# Nanobody variants against MmcQ-like protein

Target, MmcQ-like protein: MTRDEVIAWCLAQPGAVETYPFGEHVLVVKVTGKAFAYIGFAENSIALRCGVTAEEAAAVRARHPDAMRPMGYQSRHGWNTITLDSSIPDAELQELLAASYDHARS

Starting nanobody, numbered sequentially rather than by an antibody scheme: QVQLVESGGGLVQAGGSLRLSCAASGRTSSINIMAWFRRAPGKEREFVAAIIWSRGITYYTDSVKGRFTISRDHAKNTVSLQMNSLRPEDTAVYYCAAYYYDSERNVLGWSWGQGTRVTVSA

Structure prediction before any mutation:
Amino acid sequence: MTRDEVIAWCLAQPGAVETYPFGEHVLVVKVTGKAFAYIGFAENSIALRCGVTAEEAAAVRARHPDAMRPMGYQSRHGWNTITLDSSIPDAELQELLAASYDHARS
Amino acid sequence: QVQLVESGGGLVQAGGSLRLSCAASGRTSSINIMAWFRRAPGKEREFVAAIIWSRGITYYTDSVKGRFTISRDHAKNTVSLQMNSLRPEDTAVYYCAAYYYDSERNVLGWSWGQGTRVTVSA
């Protein structure tokens, strides 16, 4: 999936809202006031919540160690940064997007 | 940088159809996504449909799937929304939007049209 496809997918989710809390450099898609996707335009990458703990996030990264890395200090809360280099199958990336969306809704 | 002009709104009875159009002008080579949003009275703006400008892949909110169709015309820099089987709950101001990325300034954003009103009477 490309960055533009990720943006459109996220916005199609019920209650999704585009926001720019850090200015025009990062799109943050929220539901119920909670972020579920960070989409940067300087890098071909996104950030998603892949669980609620650092250990859960690490388990997800282990599936794609070259494309995924911890999202800095947010990794303690399950967040990973994902490079959109086409190495992750589209179906799997959509599952990760859906899981991050579900975390924000709950 | 991009100007958007909607047309095609109006009053229609439930079960009817309308076709919305949006013409893009200005810096249109930077457009990555064309989309339709709507705002019903007293409600938040909601996503309706999008099309990936280069690839033609489409996305819809669940409530309009099977009834609405987004399409593009590269030659005219236009996006259209064919709205069939209209219901009173489709009553809203419909906004055209263009998502762009300006690689020189490393910025992204949406440009918005003025909106076109759609009223669906019972």
């Amino acid at each position: 999936m490309t960055r533009d496809e990720v943006i459109a997918w996220c916005l199609a989710q019920p209650g999704a809202v585009e926001t720019y809390p850090f200015g025009e450099h990062v799109l943050v898609v929220k539901v119920t006031g909670k972020a579920f996707a960070y989409i940067g335009f300087a890098e071909n990458s996104i950030a998603l919540r892949c669980g609620v703990t650092a250990e859960e996030a690490a388990a997800v990264r282990a599936r794609h160690p070259d494309a995924m890395r911890p999202m800095g200090y947010q990794s303690r809360h399950g967040w990973n940064t994902i490079t959109l280099d086409s190495s992750i199958p589209d179906a799997e990336l959509q599952e990760l997007l859906a899981a991050s969306y579900d975390h924000a809704r709950s | 940088q991009v100007q958007l002009v909607e047309s095609g709104g109006g009053l229609v009875q439930a079960g009817g159809s309308l076709r919305l159009s949006c013409a893009a002008s200005g810096r249109t080579s930077s457009i990555n996504i064309m989309a339709w949003f709507r705002r019903a009275p007293g409600k938040e703006r909601e996503f309706v449909a999008a099309i990936i400008w280069s690839r033609g892949i489409t996305y819809y909110t669940d409530s309009v799937k099977g009834r609405f169709t987004i399409s593009r015309d590269h030659a005219k820099n236009t996006v259209s929304l064919q709205m069939n089987s209209l219901r009173p709950e489709d009553t809203a101001v419909y906004y055209c939007a263009a998502y762009y990325y300006d690689s020189e300034r490393n910025v992204l954003g949406w440009s918005w049209g003025q909106g076109t009103r759609v009223t669906v009477s019972a």

All structures and binding outcomes here were predicted by computer, not measured.

## 1. R55K + N106W

R55K + N106W left predicted binding level with the starting nanobody, which remained the reference. In CDR2, Lys55 kept the salt bridge that arginine had made with target Glu5. In CDR3, Trp106 retained a backbone hydrogen bond to target His25 and contact with Ala42, but no longer lay against Phe41.

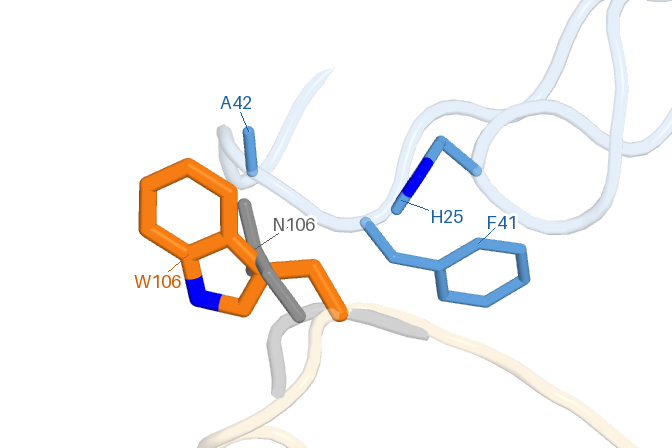
N106W beside target His25, Phe41 and Ala42, with the old side chain gray, the new one orange and target residues blue. The close-ups each come from a single predicted structure, whose polar contacts are dashed; the discussion ignores those that don't recur across predictions.

## 2. R55M

With R55M, the modelled interaction became much weaker. Methionine could not reproduce the salt bridge to target Glu5, and no reliable binding pose emerged. Loss of a polar partner for that carboxylate was the likely cause.

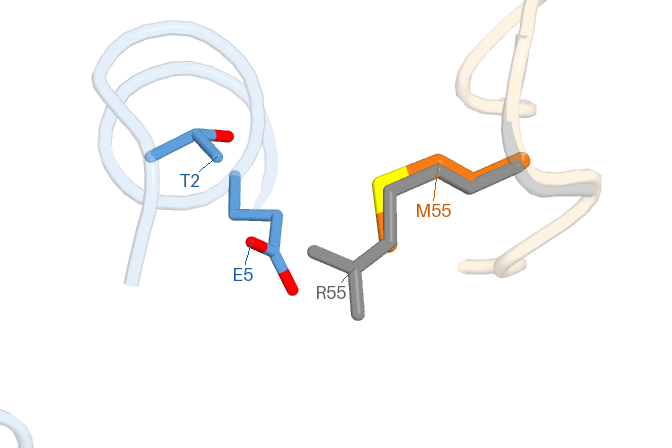
R55M near target Thr2 and Glu5.

## 3. R55Y + Y101Q

The R55Y + Y101Q variant was predicted to bind far worse, and its placement was uncertain. It removed both the charge facing target Glu5 and a CDR3 tyrosine that had rested on target Phe41 and hydrogen-bonded to its backbone. Either loss could have mattered.

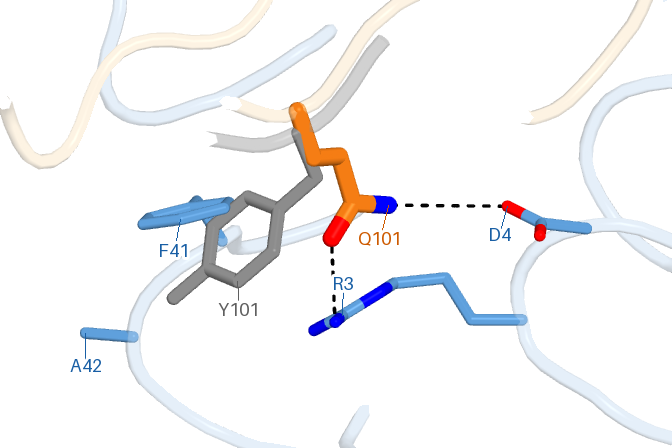
Y101Q with target Arg3, Asp4, Phe41 and Ala42.

## 4. Y59V + W110P

Y59V + W110P sharply weakened the modelled interaction, leaving no dependable structure. In the reference, Tyr59 of CDR2 covered target Ala8 and Trp9, while Trp110 of CDR3 touched target Leu11 and hydrogen-bonded to Tyr20. Both aromatic side chains were lost together, and proline may also have distorted the loop.

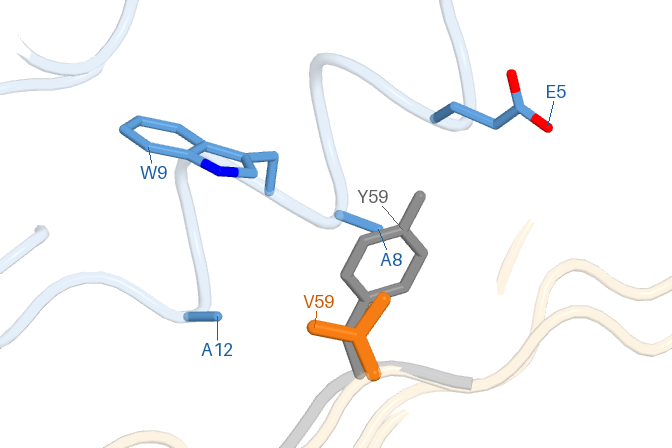
Y59V opposite target Glu5, Ala8, Trp9 and Ala12.

## 5. R55G + Y59T

For R55G + Y59T, predicted binding was much worse, and the complex could not be modelled with confidence. Glycine offered target Glu5 no side chain, and threonine had less surface than tyrosine for covering target Ala8 and Trp9. The effects were not separable.

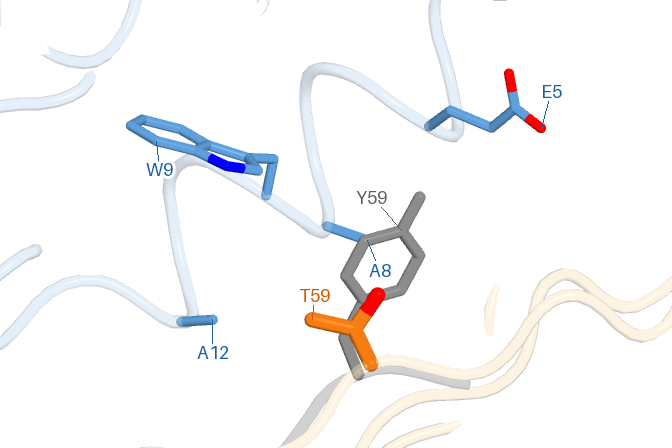
Y59T with target Glu5, Ala8, Trp9 and Ala12.

## 6. N32R + R55N

N32R + R55N strengthened the modelled interaction and became the reference. Arg32 in CDR1 lay against target Asp4, as asparagine had, while Asn55 replaced the salt bridge to target Glu5 with a hydrogen bond. Positive charge at position 55 was therefore dispensable in this background.

CDR3 also adjusted: Leu108 took over from Val107 against target Glu24, and Trp110 reached target Glu18 but lost its hydrogen bond to Tyr20. A positive charge near Asp4 plausibly helped, although neither change was tested alone.

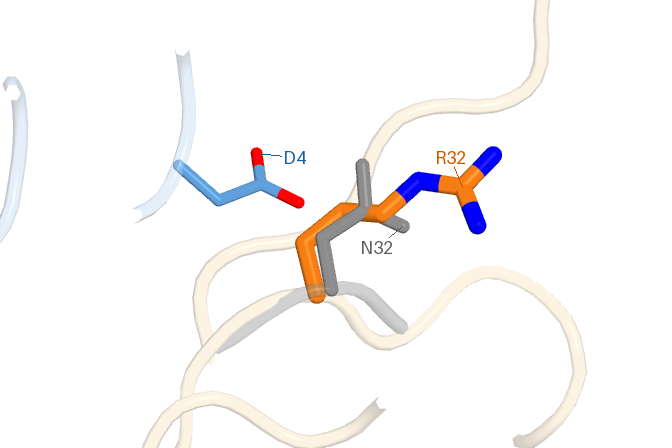
N32R beside target Asp4.

## 7. V107I

V107I made no appreciable difference to predicted binding and was not kept. Val107 had no stable target contact in this reference, and the larger isoleucine only grazed target Glu24.

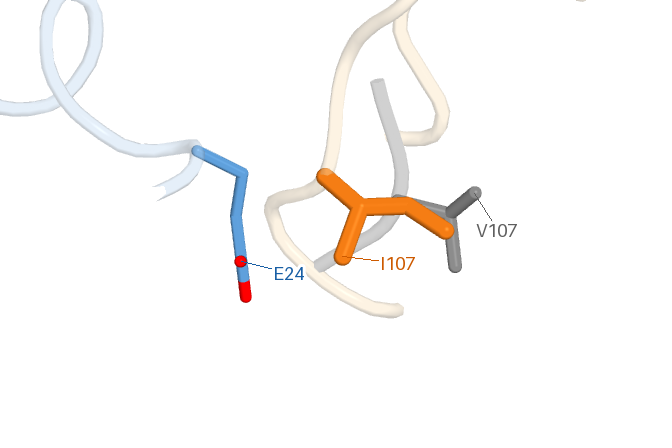
V107I near target Glu24.

## 8. Y59F

The Y59F variant was predicted to bind about as well as the reference, so tyrosine stayed. Both rings lay across target Glu5, Ala8 and Trp9, suggesting that the hydroxyl contributed little. Elsewhere, binder Val107 regained contact with target Glu24.

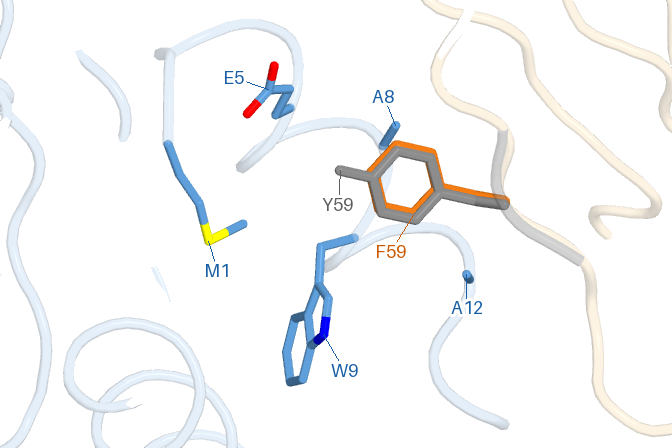
Y59F with target Met1, Glu5, Ala8, Trp9 and Ala12.

## 9. Y99L

With Y99L, the modelled interaction grew much stronger, and this variant became the reference. Tyr99 in CDR3 had rested on Ile7 of the target helix, whereas leucine met Phe41 in a target loop. Binder Val107 now settled against target His25, Phe41 and Ala42, although Leu108 lost contact with target Tyr20 and Glu24, and Trp110 with target Leu11. The smaller side chain apparently let CDR3 fit better around Phe41.

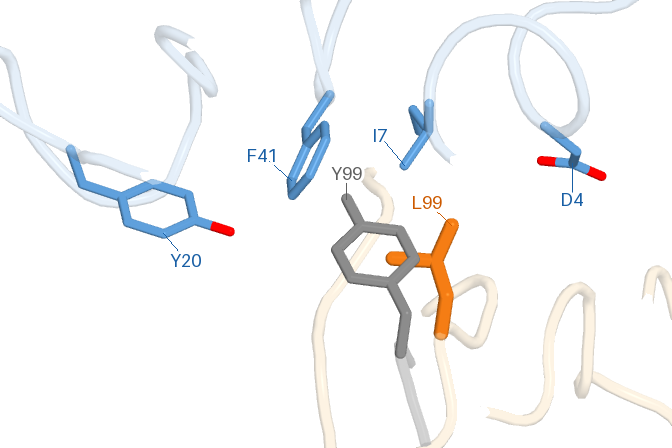
Y99L among target Asp4, Ile7, Tyr20 and Phe41.

## 10. R32S + I57V

R32S + I57V was predicted to bind far worse. In the reference, Arg32 formed a salt bridge with target Asp4 despite the nearby positive charge of target Arg3; serine scarcely reached Asp4. At CDR2 position 57, isoleucine and valine both merely brushed target Glu5.

Binder Leu99 also shifted from target Phe41 to Ile7, and Val107 left target Phe41 and Ala42. The lost salt bridge seemed the likelier cause, but the changes were not separated.

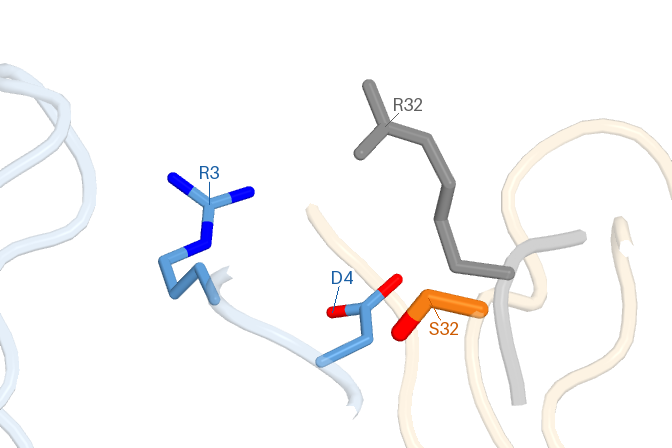
R32S beside target Arg3 and Asp4.

## 11. V107T

After V107T, the modelled interaction was essentially unchanged, and valine was retained. Threonine still lay against target His25 and Ala42, and hydrogen-bonded to His25 and the backbone of Phe41 and Ala42. These bonds may only have offset the lost packing on Phe41 and the cost of burying a hydroxyl.

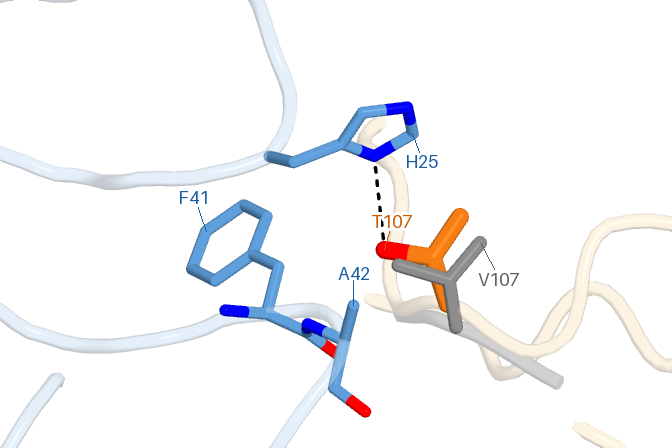
V107T with target His25, Phe41 and Ala42.

## 12. R32N + L99F

R32N + L99F weakened the modelled interaction. Asn32 held target Asp4 by a hydrogen bond instead of a salt bridge. Phe99 contacted target Ile7 and Leu27 rather than Phe41, and binder Val107 lost target His25, Phe41 and Ala42, while Tyr101 gained a hydrogen bond to target Arg3. The resemblance to Tyr99 suggested that an aromatic ring here favored a poorer CDR3 arrangement, though the lost charge could also have been responsible.

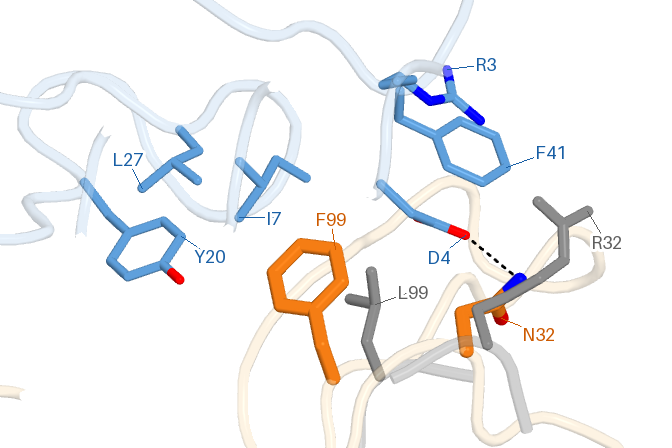
R32N + L99F with target Arg3, Asp4, Ile7, Tyr20, Leu27 and Phe41.

## 13. Y59I + L108D

The Y59I + L108D variant was predicted to bind worse. Ile59 preserved contact with target Ala8 and Trp9. Asp108 formed a salt bridge with target Arg3 and still touched Phe41, but lost the backbone-to-backbone hydrogen bond that leucine had made with it. Binder Leu99 and Val107 also left Phe41. The new charge pair apparently did not compensate, although the smaller side chain at position 59 may have contributed.

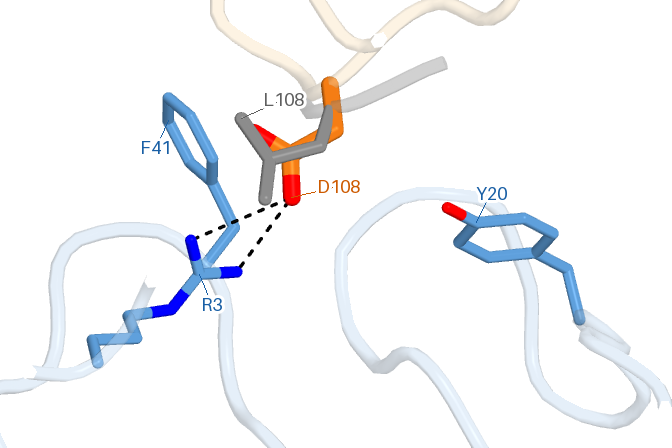
L108D with target Arg3, Tyr20 and Phe41, the old binder superimposed on the new pose.

## 14. N106G + G109R

N106G + G109R was predicted to bind better and became the reference. Position 106 stayed peripheral, with asparagine grazing target Ala42 and glycine grazing Phe41 and Ala42. Gly109 had lacked a stable contact, whereas arginine formed a salt bridge with target Glu24, and neighboring Trp110 regained target Leu11. The salt bridge was the most evident explanation, but greater CDR3 flexibility from Gly106 could not be excluded.

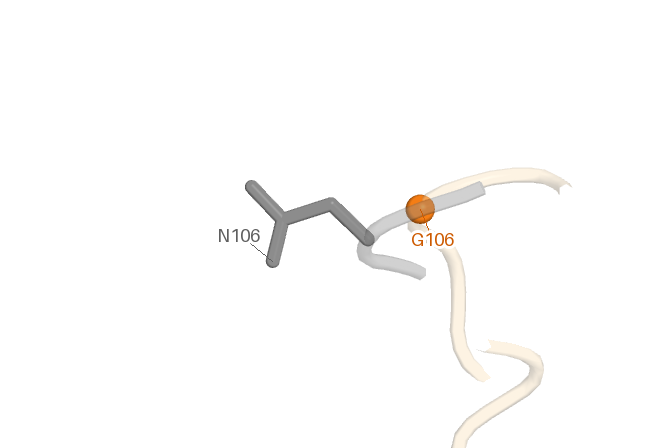
N106G, with no target residue close enough to be drawn.

## 15. I52N

I52N made the modelled interaction much weaker, and no trustworthy pose was obtained. Ile52 in CDR2 had been seated against target Asp4 and Glu5. Despite those acidic neighbors, the position seemed to need nonpolar bulk that asparagine could not supply.

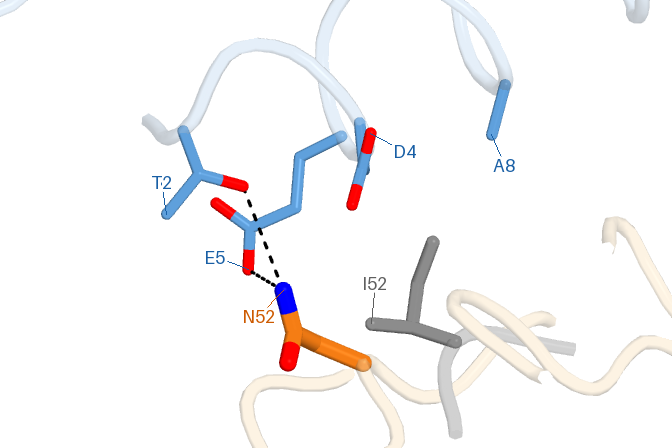
I52N near target Thr2, Asp4, Glu5 and Ala8.

## 16. W110M

With W110M, predicted binding was far worse. Trp110 had spanned target Leu11 and Phe41 and hydrogen-bonded to Tyr20, whereas methionine lay against target Glu18 instead. Other CDR3 contacts slipped, including Leu99 with target Phe41 and Val107 with target Ala42. The broad indole ring probably helped hold the loop in place.

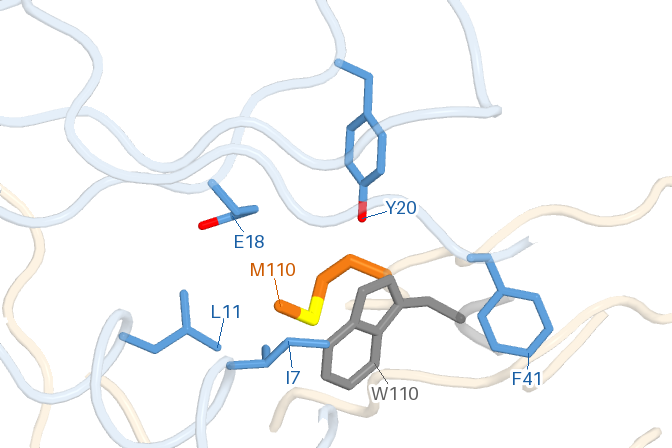
W110M among target Ile7, Leu11, Glu18, Tyr20 and Phe41.

## Final design and target preferences

The best design carried N32R + R55N + Y99L + N106G + G109R and was predicted to bind far better than the start, with a confidently modelled interface.

Final sequence: QVQLVESGGGLVQAGGSLRLSCAASGRTSSIRIMAWFRRAPGKEREFVAAIIWSNGITYYTDSVKGRFTISRDHAKNTVSLQMNSLRPEDTAVYYCAALYYDSERGVLRWSWGQGTRVTVSA

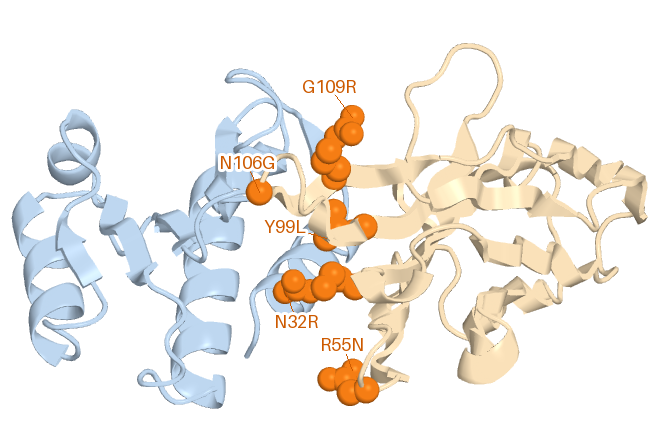
The final complex, with the target pale blue, the binder pale orange and side chains differing from the start as orange spheres.

Along the target helix, the predictions favored binder Arg32 opposite Asp4, a positively charged or amide side chain at position 55 opposite Glu5, and nonpolar Ile52 against both acids. Either tyrosine or phenylalanine served at position 59, over target Ala8 and Trp9. Binder Ile33 and framework Phe47 also lined the helix, and framework Arg45 paired with target Glu18, but none was varied.

In CDR3, the predictions favored leucine over an aromatic ring at position 99, with Leu108, Trp110 and either valine or threonine at 107 gathered around the target's Phe41 loop. Arg109, tested only alongside Gly106, supplied a partner for target Glu24. The changes most clearly disfavored were methionine at 55 or 110 and asparagine at 52. Paired changes also argued, less directly, against removing the charge at 32, dropping the ring at 59 or placing an acid at 108.